The starting design is a nanobody against a YlxR domain-containing protein from Cyanophyceae, and it sits on a helical face of that target. All structures here are models, and every verdict on binding comes from a computed assessment of the interface, not from a measurement.

Target sequence: MKTNYRRCLSCRRIAPKSEFLRIIRVHPSKTIQLDQGMGRSAYVCPCASCLKTAQHKNRLGRALKVKIPDDIYDQLWERVKNVS

Starting nanobody: QVQLVESGGGSVQAGGSLRLSCAASGYTSSILRIAWFRQAPGKGDERVAVIYPEYNVTNYADSVKGRFTISQDNAKNTVYLQMNSLKPEDTALYYCASGTYVSPGGLAKNWGQGTQVTVSS

This is the structural model for those sequences.
Amino acid sequence: MKTNYRRCLSCRRIAPKSEFLRIIRVHPSKTIQLDQGMGRSAYVCPCASCLKTAQHKNRLGRALKVKIPDDIYDQLWERVKNVS
Amino acid sequence: QVQLVESGGGSVQAGGSLRLSCAASGYTSSILRIAWFRQAPGKGDERVAVIYPEYNVTNYADSVKGRFTISQDNAKNTVYLQMNSLKPEDTALYYCASGTYVSPGGLAKNWGQGTQVTVSS
Repeated sequence: MKTNYRRCLSCRRIAPKSEFLRIIRVHPSKTIQLDQGMGRSAYVCPCASCLKTAQHKNRLGRALKVKIPDDIYDQLWERVKNVS
Repeated sequence: QVQLVESGGGSVQAGGSLRLSCAASGYTSSILRIAWFRQAPGKGDERVAVIYPEYNVTNYADSVKGRFTISQDNAKNTVYLQMNSLKPEDTALYYCASGTYVSPGGLAKNWGQGTQVTVSS
């Protein structure tokens, strides 16, 4: 995988990391935030189908090894709305 | 000023069904999501269901999956919570909450007053 490329957690598309929503479990606090931070990260396409799959199948929770707060999903859906 | 008015609460025997309504009014921008929360005595708030109306995407708490269904009627600006196979543990004040998209990073939140659901064994 090229430097600065990532894979969508839902559809597995590979693209520059700037094309994705980034969700981080911050080290060491283990809080969940978007965009910036140091820690384990997951990437999802900013589209409704990919976010729906990630949420329904708990792919974010499994990838980050933590329960994802409801408010994080609301923020992600806000981002999908802003892209369109 | 989004206003939310819940209705449909009441008392029912275990195993019964109720349908809650959340009527929304006063839109000035698109609603991002509407959710149902419940507050049981001695417990914190639990978000039991959410709908993202633009995408018609729903999600549920594990405690209610398969028993509760959230839906919308855009013609009436109303969101419903169909509650089937009710258990005494479902006894709570149920309220709906909106999140309205007002600007990038800005989400205006509004809550209804709630409607009581009581499930007797």

Residues are numbered sequentially along each chain, not by an antibody scheme. The nanobody's Leu32, Tyr52, Tyr55 and Val57 gather around target Trp77, while its Asn59 rests on target Gln55 and its Tyr101 on target Glu78. Salt bridges link binder Arg33 to target Asp74, Arg47 to target Asp70 and Asp74, Glu54 to target Lys81, and Lys109 to target Asp71. Each mutant is made from and compared with the reference, the best design so far, which at first is this one.

Q: What does N59R, in the nanobody's CDR2, do?

A: Predicted binding is greatly reduced. Asn59 lies against target Gln55, but with arginine there the model cannot place the nanobody with confidence. A long, charged side chain may not fit where the small amide does. The substitution is dropped.

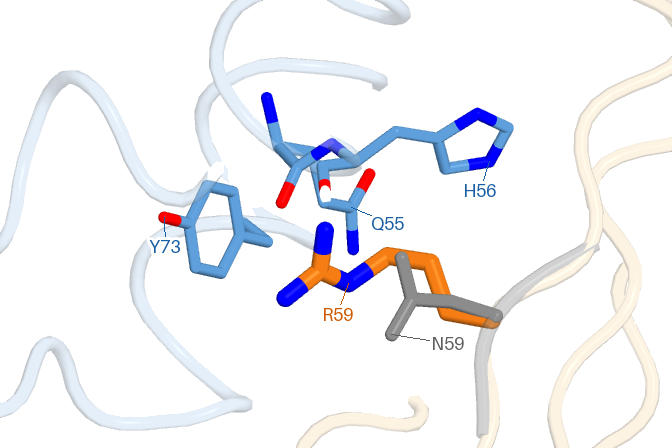
N59R laid onto the reference pose near target Gln55, His56 and Tyr73, with the old side chain gray, the new one orange and target residues blue. The close-ups each come from a single predicted structure, whose polar contacts are dashed; a bond that most other predictions lack is treated as absent in the text.

Q: How does S103R, in CDR3, fare?

A: Predicted binding is essentially unchanged. Ser103 has no stable contact with the target, and the arginine only grazes target Glu78, forming no salt bridge. Binder Leu32 picks up contact with target Lys81, to no clear benefit. The reference keeps its serine.

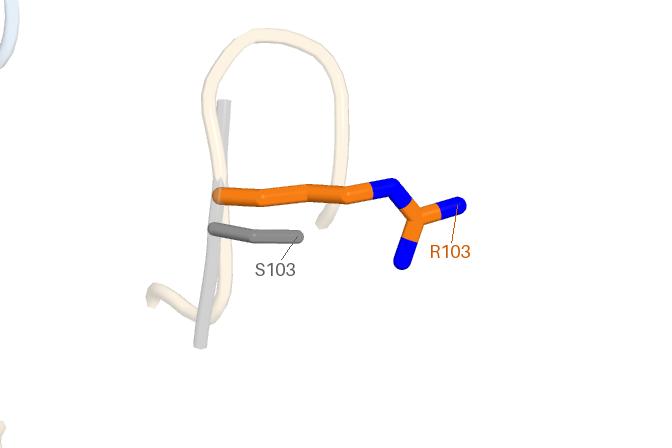
S103R in close-up, with no target residue near enough to be drawn.

Q: What happens with Y52L in CDR2?

A: The mutant is predicted to bind much more weakly. Tyr52 hydrogen-bonds to target Asp74 and leans on target Trp77. Leucine is hydrophobic but has neither the ring nor the hydroxyl, and no reliable pose emerges. Either loss could be responsible, and Tyr52 stays.

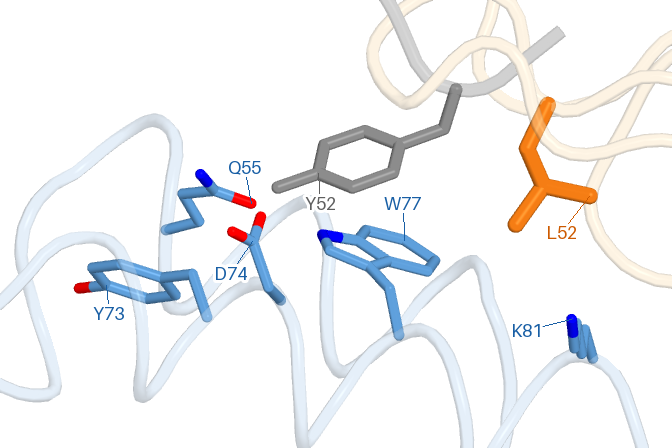
Y52L, with target Tyr73, Asp74 and Trp77 among the residues shown.

Q: And Y101H, in CDR3?

A: Predicted affinity holds about level. Like tyrosine, histidine rests on target Glu78, and it adds hydrogen bonds to Glu78 and Asn82 of the target. Binder Leu32 also reaches target Lys81. The new bonds may merely replace ones made with water, which would explain the lack of gain. The reference is retained.

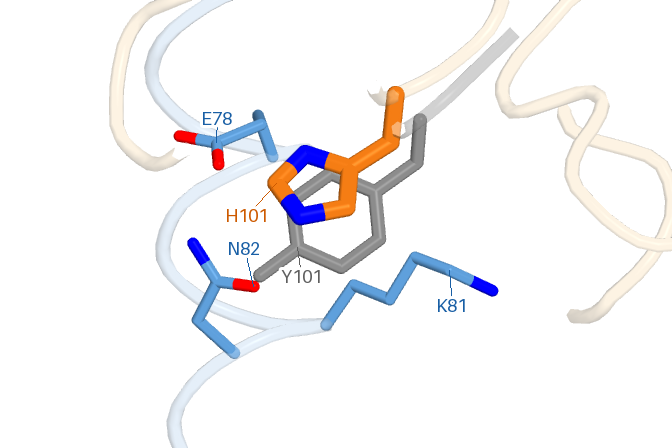
Y101H beside target Glu78, Lys81 and Asn82.

Q: What is the effect of Y55R in CDR2?

A: Predicted affinity falls sharply. Tyr55 covers a hydrophobic patch made of target Ala48, Trp77 and Val80, and hydrogen-bonds to the backbone of target Lys81. The arginine mutant has no dependable pose. A positive charge is probably unwelcome on a nonpolar surface next to a lysine, and it is not kept.

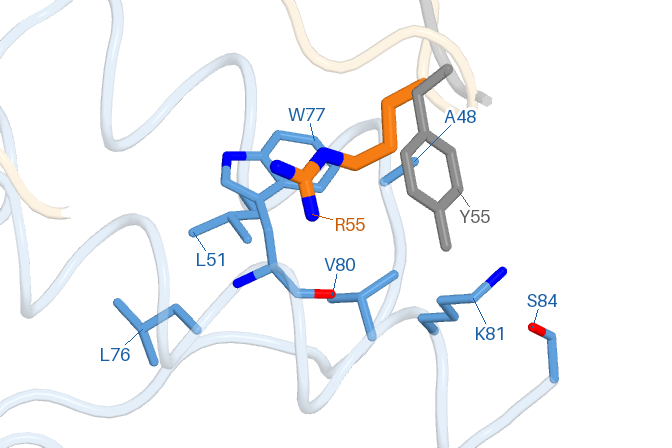
Y55R overlaid on the reference pose, near target Ala48, Trp77, Val80 and Lys81.

Q: How does the CDR3 substitution P104A turn out?

A: Predicted binding is strongly reduced. Pro104 only brushes target Glu78, so direct contact does not explain why the alanine mutant cannot be placed reliably. Proline restricts the backbone and may hold the loop in a shape that suits the target. It remains in the reference.

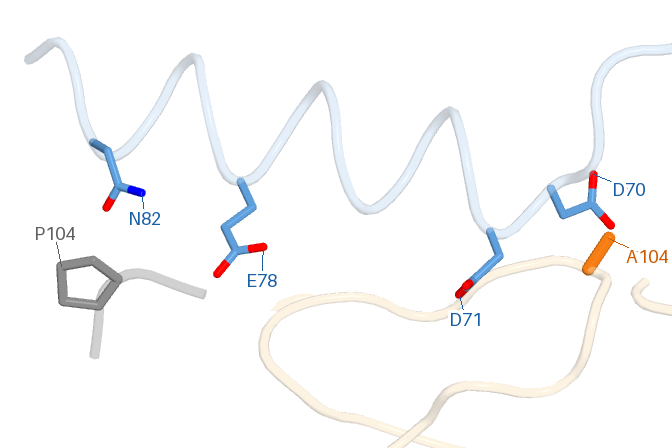
P104A set onto the reference pose, with target Asp70, Asp71, Glu78 and Asn82.

Q: What about G105R, one position along the loop?

A: This mutant is predicted to bind far more weakly. Gly105 makes only glancing contact with target Glu78. Arginine might in principle pair with that acid, yet the modelled complex becomes uncertain. The loop may need glycine's small size or backbone freedom here, and the glycine stays.

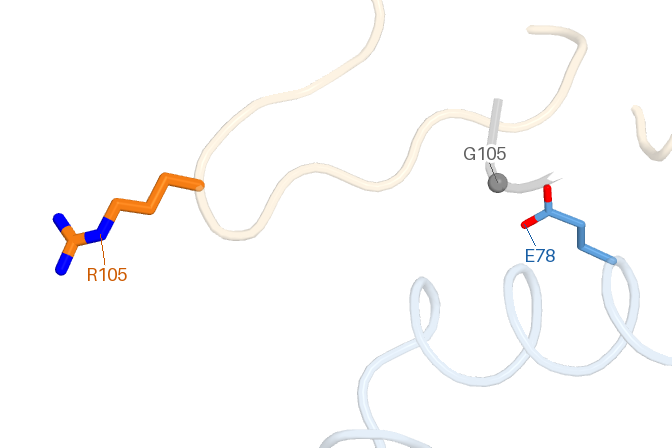
G105R superimposed on the reference pose next to target Glu78.

Q: What does Y101E do in CDR3?

A: Predicted affinity drops steeply. Tyr101 lies on target Glu78, so the substitution would bring one carboxylate up to another, and no trustworthy pose results. Since histidine is tolerated here, charge repulsion is a likelier cause than the loss of tyrosine itself. The mutant is set aside.

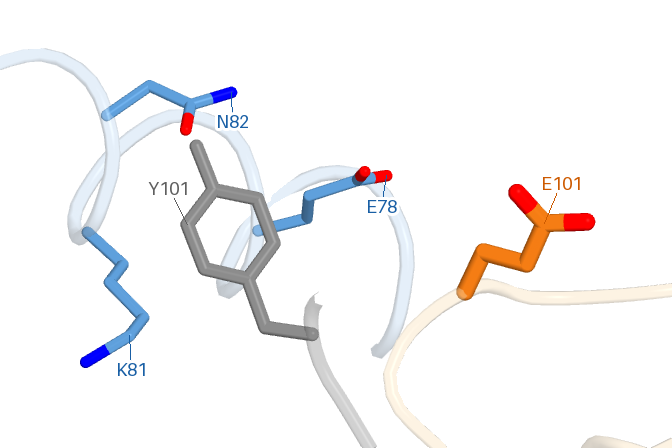
Y101E placed on the reference pose, with target Glu78, Lys81 and Asn82.

Q: How does L32I, in CDR1, compare?

A: Predicted binding is reduced. Leu32 nestles against target Trp77 and Glu78, whereas the isoleucine mutant has no convincing pose. The two side chains are alike in size and hydrophobicity, but isoleucine branches nearer the backbone, which suggests that shape matters at this spot. Leu32 is kept.

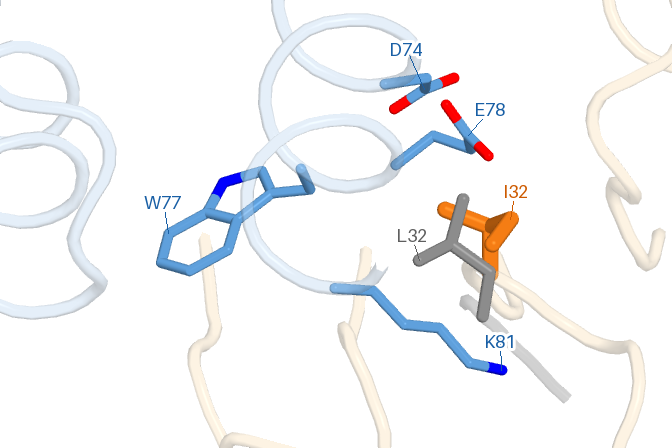
L32I with target Asp74, Trp77, Glu78 and Lys81.

Q: What comes of Y52K in CDR2?

A: Predicted affinity falls a long way. Lysine could in theory pair with target Asp74, tyrosine's hydrogen-bond partner, but it offers no flat face for target Trp77, and the pose is unreliable. Together with the leucine result, this suggests the site wants both ring and polar tip. The reference stands.

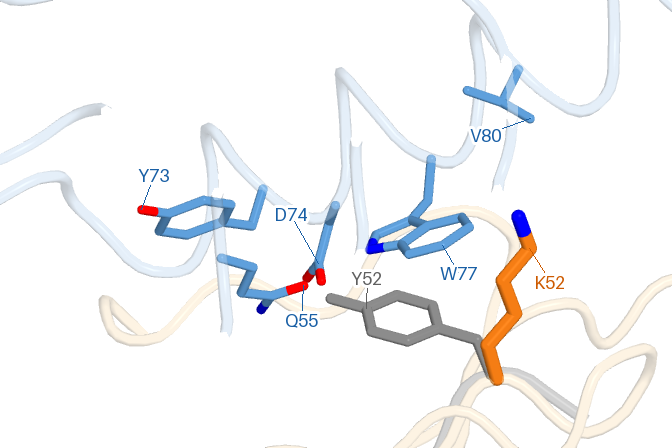
Y52K laid over the reference pose, near target Tyr73, Asp74 and Trp77.

Q: What is the result of Y55F in CDR2?

A: Predicted binding is improved. Phenylalanine gives up the hydrogen bond to the backbone of target Lys81, but it still covers target Ala48, Trp77 and Val80 and now rests against Lys81 too. The patch appears to value a nonpolar ring more than that bond, in keeping with the arginine result. This mutant becomes the reference.

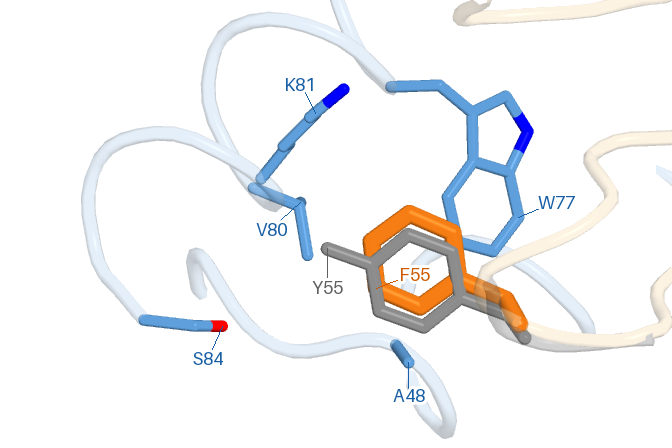
Y55F among target Ala48, Trp77, Val80 and Lys81.

Q: How does S29E, in CDR1, perform?

A: The mutant is predicted to bind more weakly. Ser29 just skims target Lys81, and the glutamate makes no lasting contact with that lysine or any other target residue. Elsewhere, binder Leu107 loses its contact with target Asp74, though the link to the substitution is unclear. Ser29 is retained.

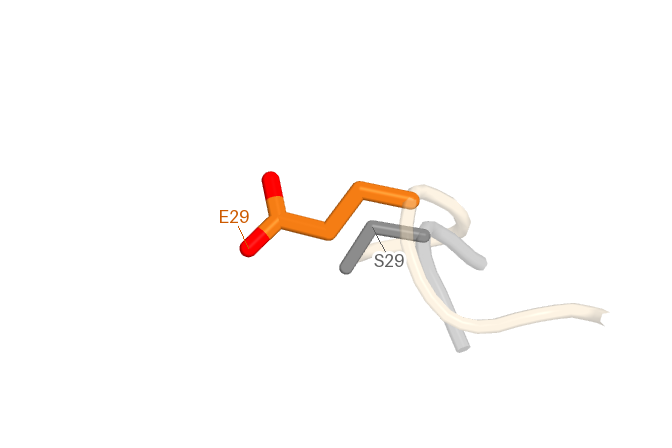
S29E in close-up, where no target residue lies close enough to appear.

Q: What does R33H, also in CDR1, do?

A: Predicted affinity rises. Arg33 forms a salt bridge with target Asp74, whereas histidine hydrogen-bonds to the same aspartate and sits against it. The compact ring may fit better than a long, flexible arginine, and binder Arg47 already offers a positive charge nearby. The reference now carries Y55F/R33H.

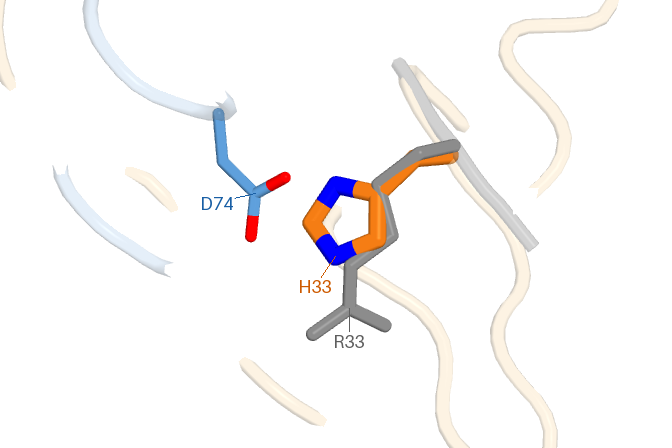
R33H next to target Asp74.

Q: What happens with Y101R in CDR3?

A: Predicted binding stays about the same. Arginine keeps tyrosine's contact with target Glu78, adds a salt bridge to it and hydrogen-bonds to target Asn82. The cost of desolvating and ordering the side chain may cancel these gains. The position tolerates arginine and histidine but not glutamate, and Tyr101 stays.

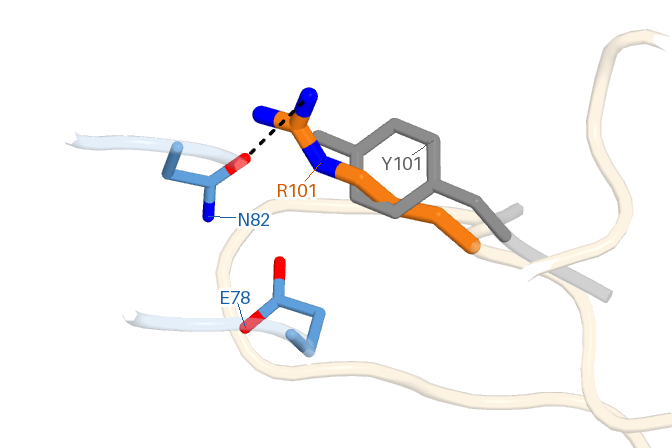
Y101R with target Glu78 and Asn82.

Q: How does Y52K fare now that the nanobody has His33 and Phe55?

A: Predicted binding is again greatly reduced. In this reference, Tyr52 hydrogen-bonds to target Asp74 and lies against both Asp74 and Trp77. Lysine once more leaves the pose in doubt, so the new neighbours do not seem to relieve the need for tyrosine. The substitution is dropped.

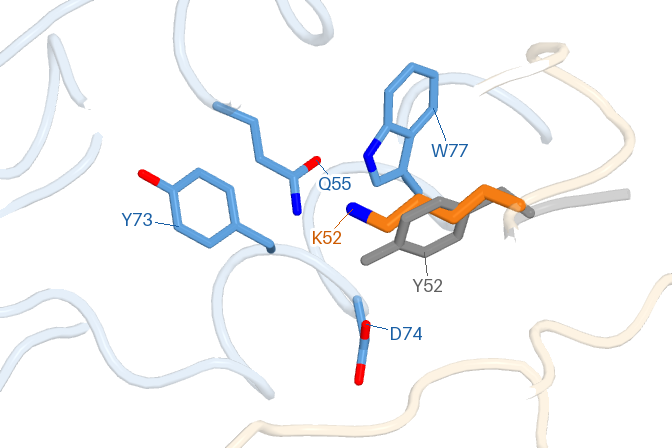
Y52K overlaid on the current reference pose, with target Gln55, Tyr73, Asp74 and Trp77.

Q: What is the effect of G105P in CDR3?

A: Predicted affinity falls. Gly105 now makes a backbone hydrogen bond to target Glu78, while proline has no steady contact with the target. Proline lacks a backbone NH to donate and stiffens the loop. With arginine also disfavored, the position probably needs glycine's unhindered backbone, and the reference keeps it.

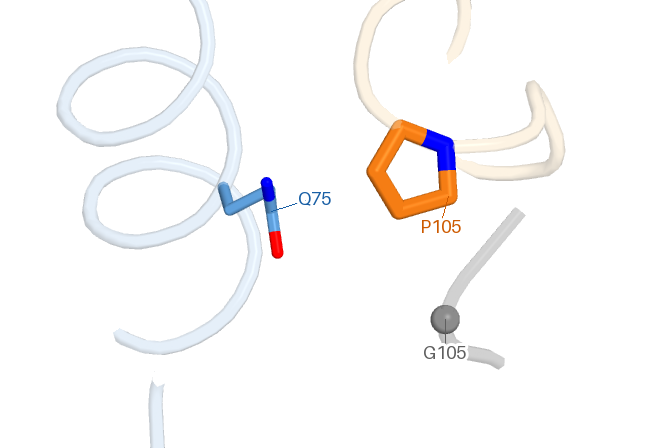
G105P near target Gln75, with the earlier binder laid onto the mutant's pose.

Q: What does G99L, near the start of CDR3, do?

A: The mutant is predicted to bind much more weakly. Gly99 has no regular target contact, whereas leucine presses on target Asp74 and the pose shifts. Binder His33 leaves Asp74 to hydrogen-bond with and rest on target Glu78, and binder Leu32 loses Glu78. Binder Ile31 gains a backbone hydrogen bond to target Lys81. The added bulk seems to push the interface out of register, and it is not carried forward.

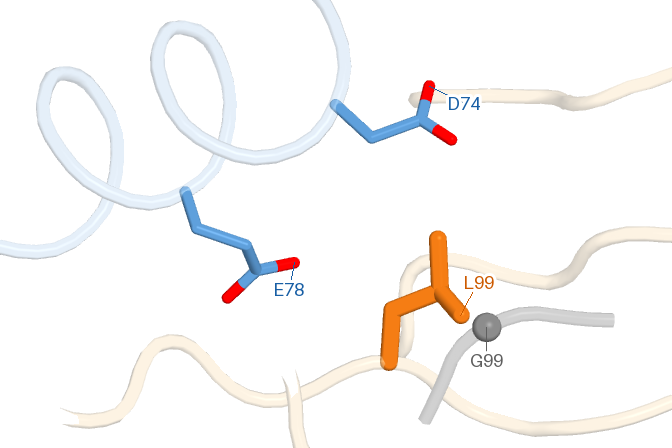
G99L with target Asp74 and Glu78.

Q: How does F55W, in CDR2, turn out?

A: The mutant is predicted to bind more tightly. In the current reference, Phe55 touches target Trp77, Val80 and Lys81 but no longer Ala48. Tryptophan spans all of them, Ala48 included. Its broader ring system probably covers the hydrophobic patch more fully. The reference now carries Trp55 alongside His33.

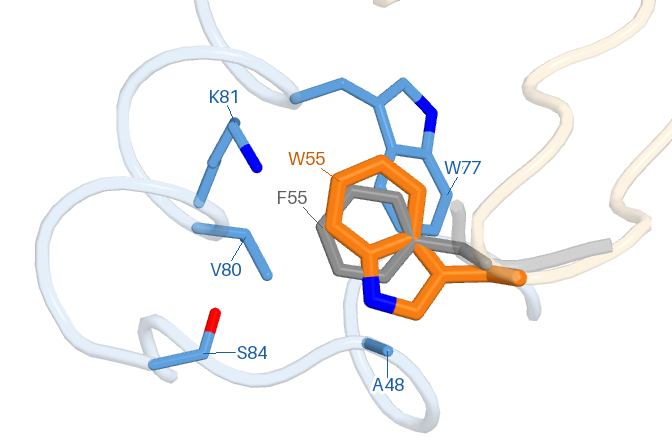
F55W against target Ala48, Trp77, Val80 and Lys81.

Q: What does G99L do with Trp55 in place?

A: Predicted affinity again falls sharply. Where glycine makes no steady contact, leucine meets target Asp74, and this time binder Tyr101 loses its hydrogen bond and packing with target Asn82. The side effects differ between the two backgrounds, but both suggest that a bulky nonpolar group beside Asp74 disturbs the fit. Gly99 stays.

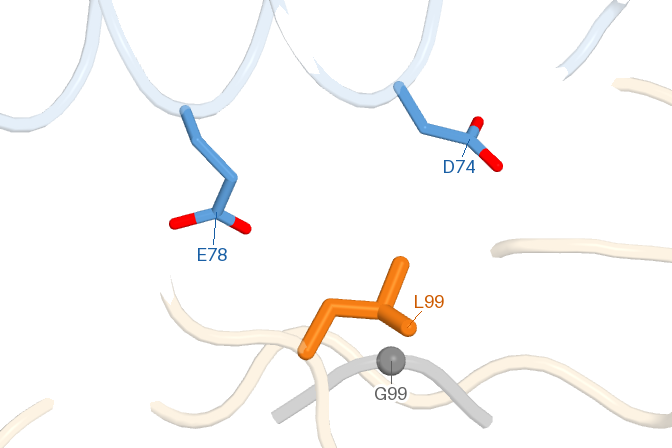
G99L in the Trp55 background, beside target Asp74 and Glu78.

The best design overall is the R33H/Y55W nanobody, with Trp55 reached by way of phenylalanine. It is predicted to bind far more tightly than the starting design, and its interface is modelled with confidence.

Final nanobody: QVQLVESGGGSVQAGGSLRLSCAASGYTSSILHIAWFRQAPGKGDERVAVIYPEWNVTNYADSVKGRFTISQDNAKNTVYLQMNSLKPEDTALYYCASGTYVSPGGLAKNWGQGTQVTVSS

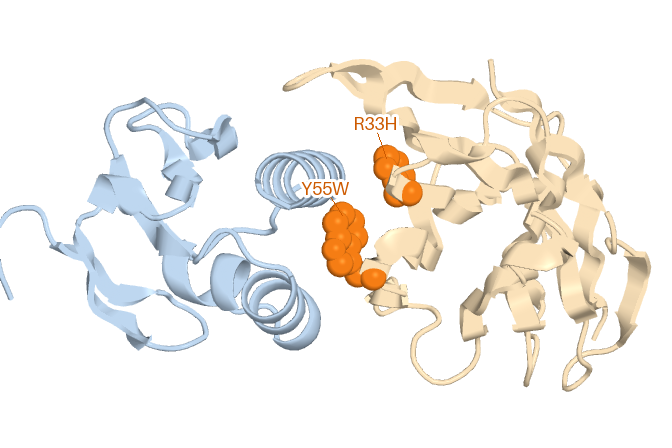
The whole final complex, with the target pale blue, the binder pale orange and the side chains that differ from the start as orange spheres.

For this target, the predictions favor aromatic and hydrophobic cover around its Trp77. Binder position 55 does best with a large aromatic side chain spanning target Ala48, Trp77, Val80 and Lys81, with tryptophan ahead of phenylalanine and phenylalanine ahead of tyrosine. Position 32 prefers leucine to isoleucine, and position 52 prefers tyrosine, which serves both Trp77 and Asp74 of the target.

The target's acidic residues are best met by well-fitted polar groups: binder His33 at Asp74, and the backbone of binder Gly105 at Glu78. Binder position 101, beside target Glu78 and Asn82, accepts tyrosine, histidine or arginine about equally, so an extra salt bridge or hydrogen bond is no guarantee of higher predicted affinity. Binder Arg47 keeps its salt bridges to target Asp70 and Asp74, Glu54 pairs with target Lys81, and Val57 rests on target Lys52 and Trp77, though none of these binder positions is varied here.

The predictions disfavor arginine at binder positions 55 and 59, leucine or lysine at 52, and glutamate at 29 or 101. They also favor leaving Gly99, Pro104 and Gly105 of CDR3 alone, since these residues touch the target little but probably give the loop the room and shape it needs.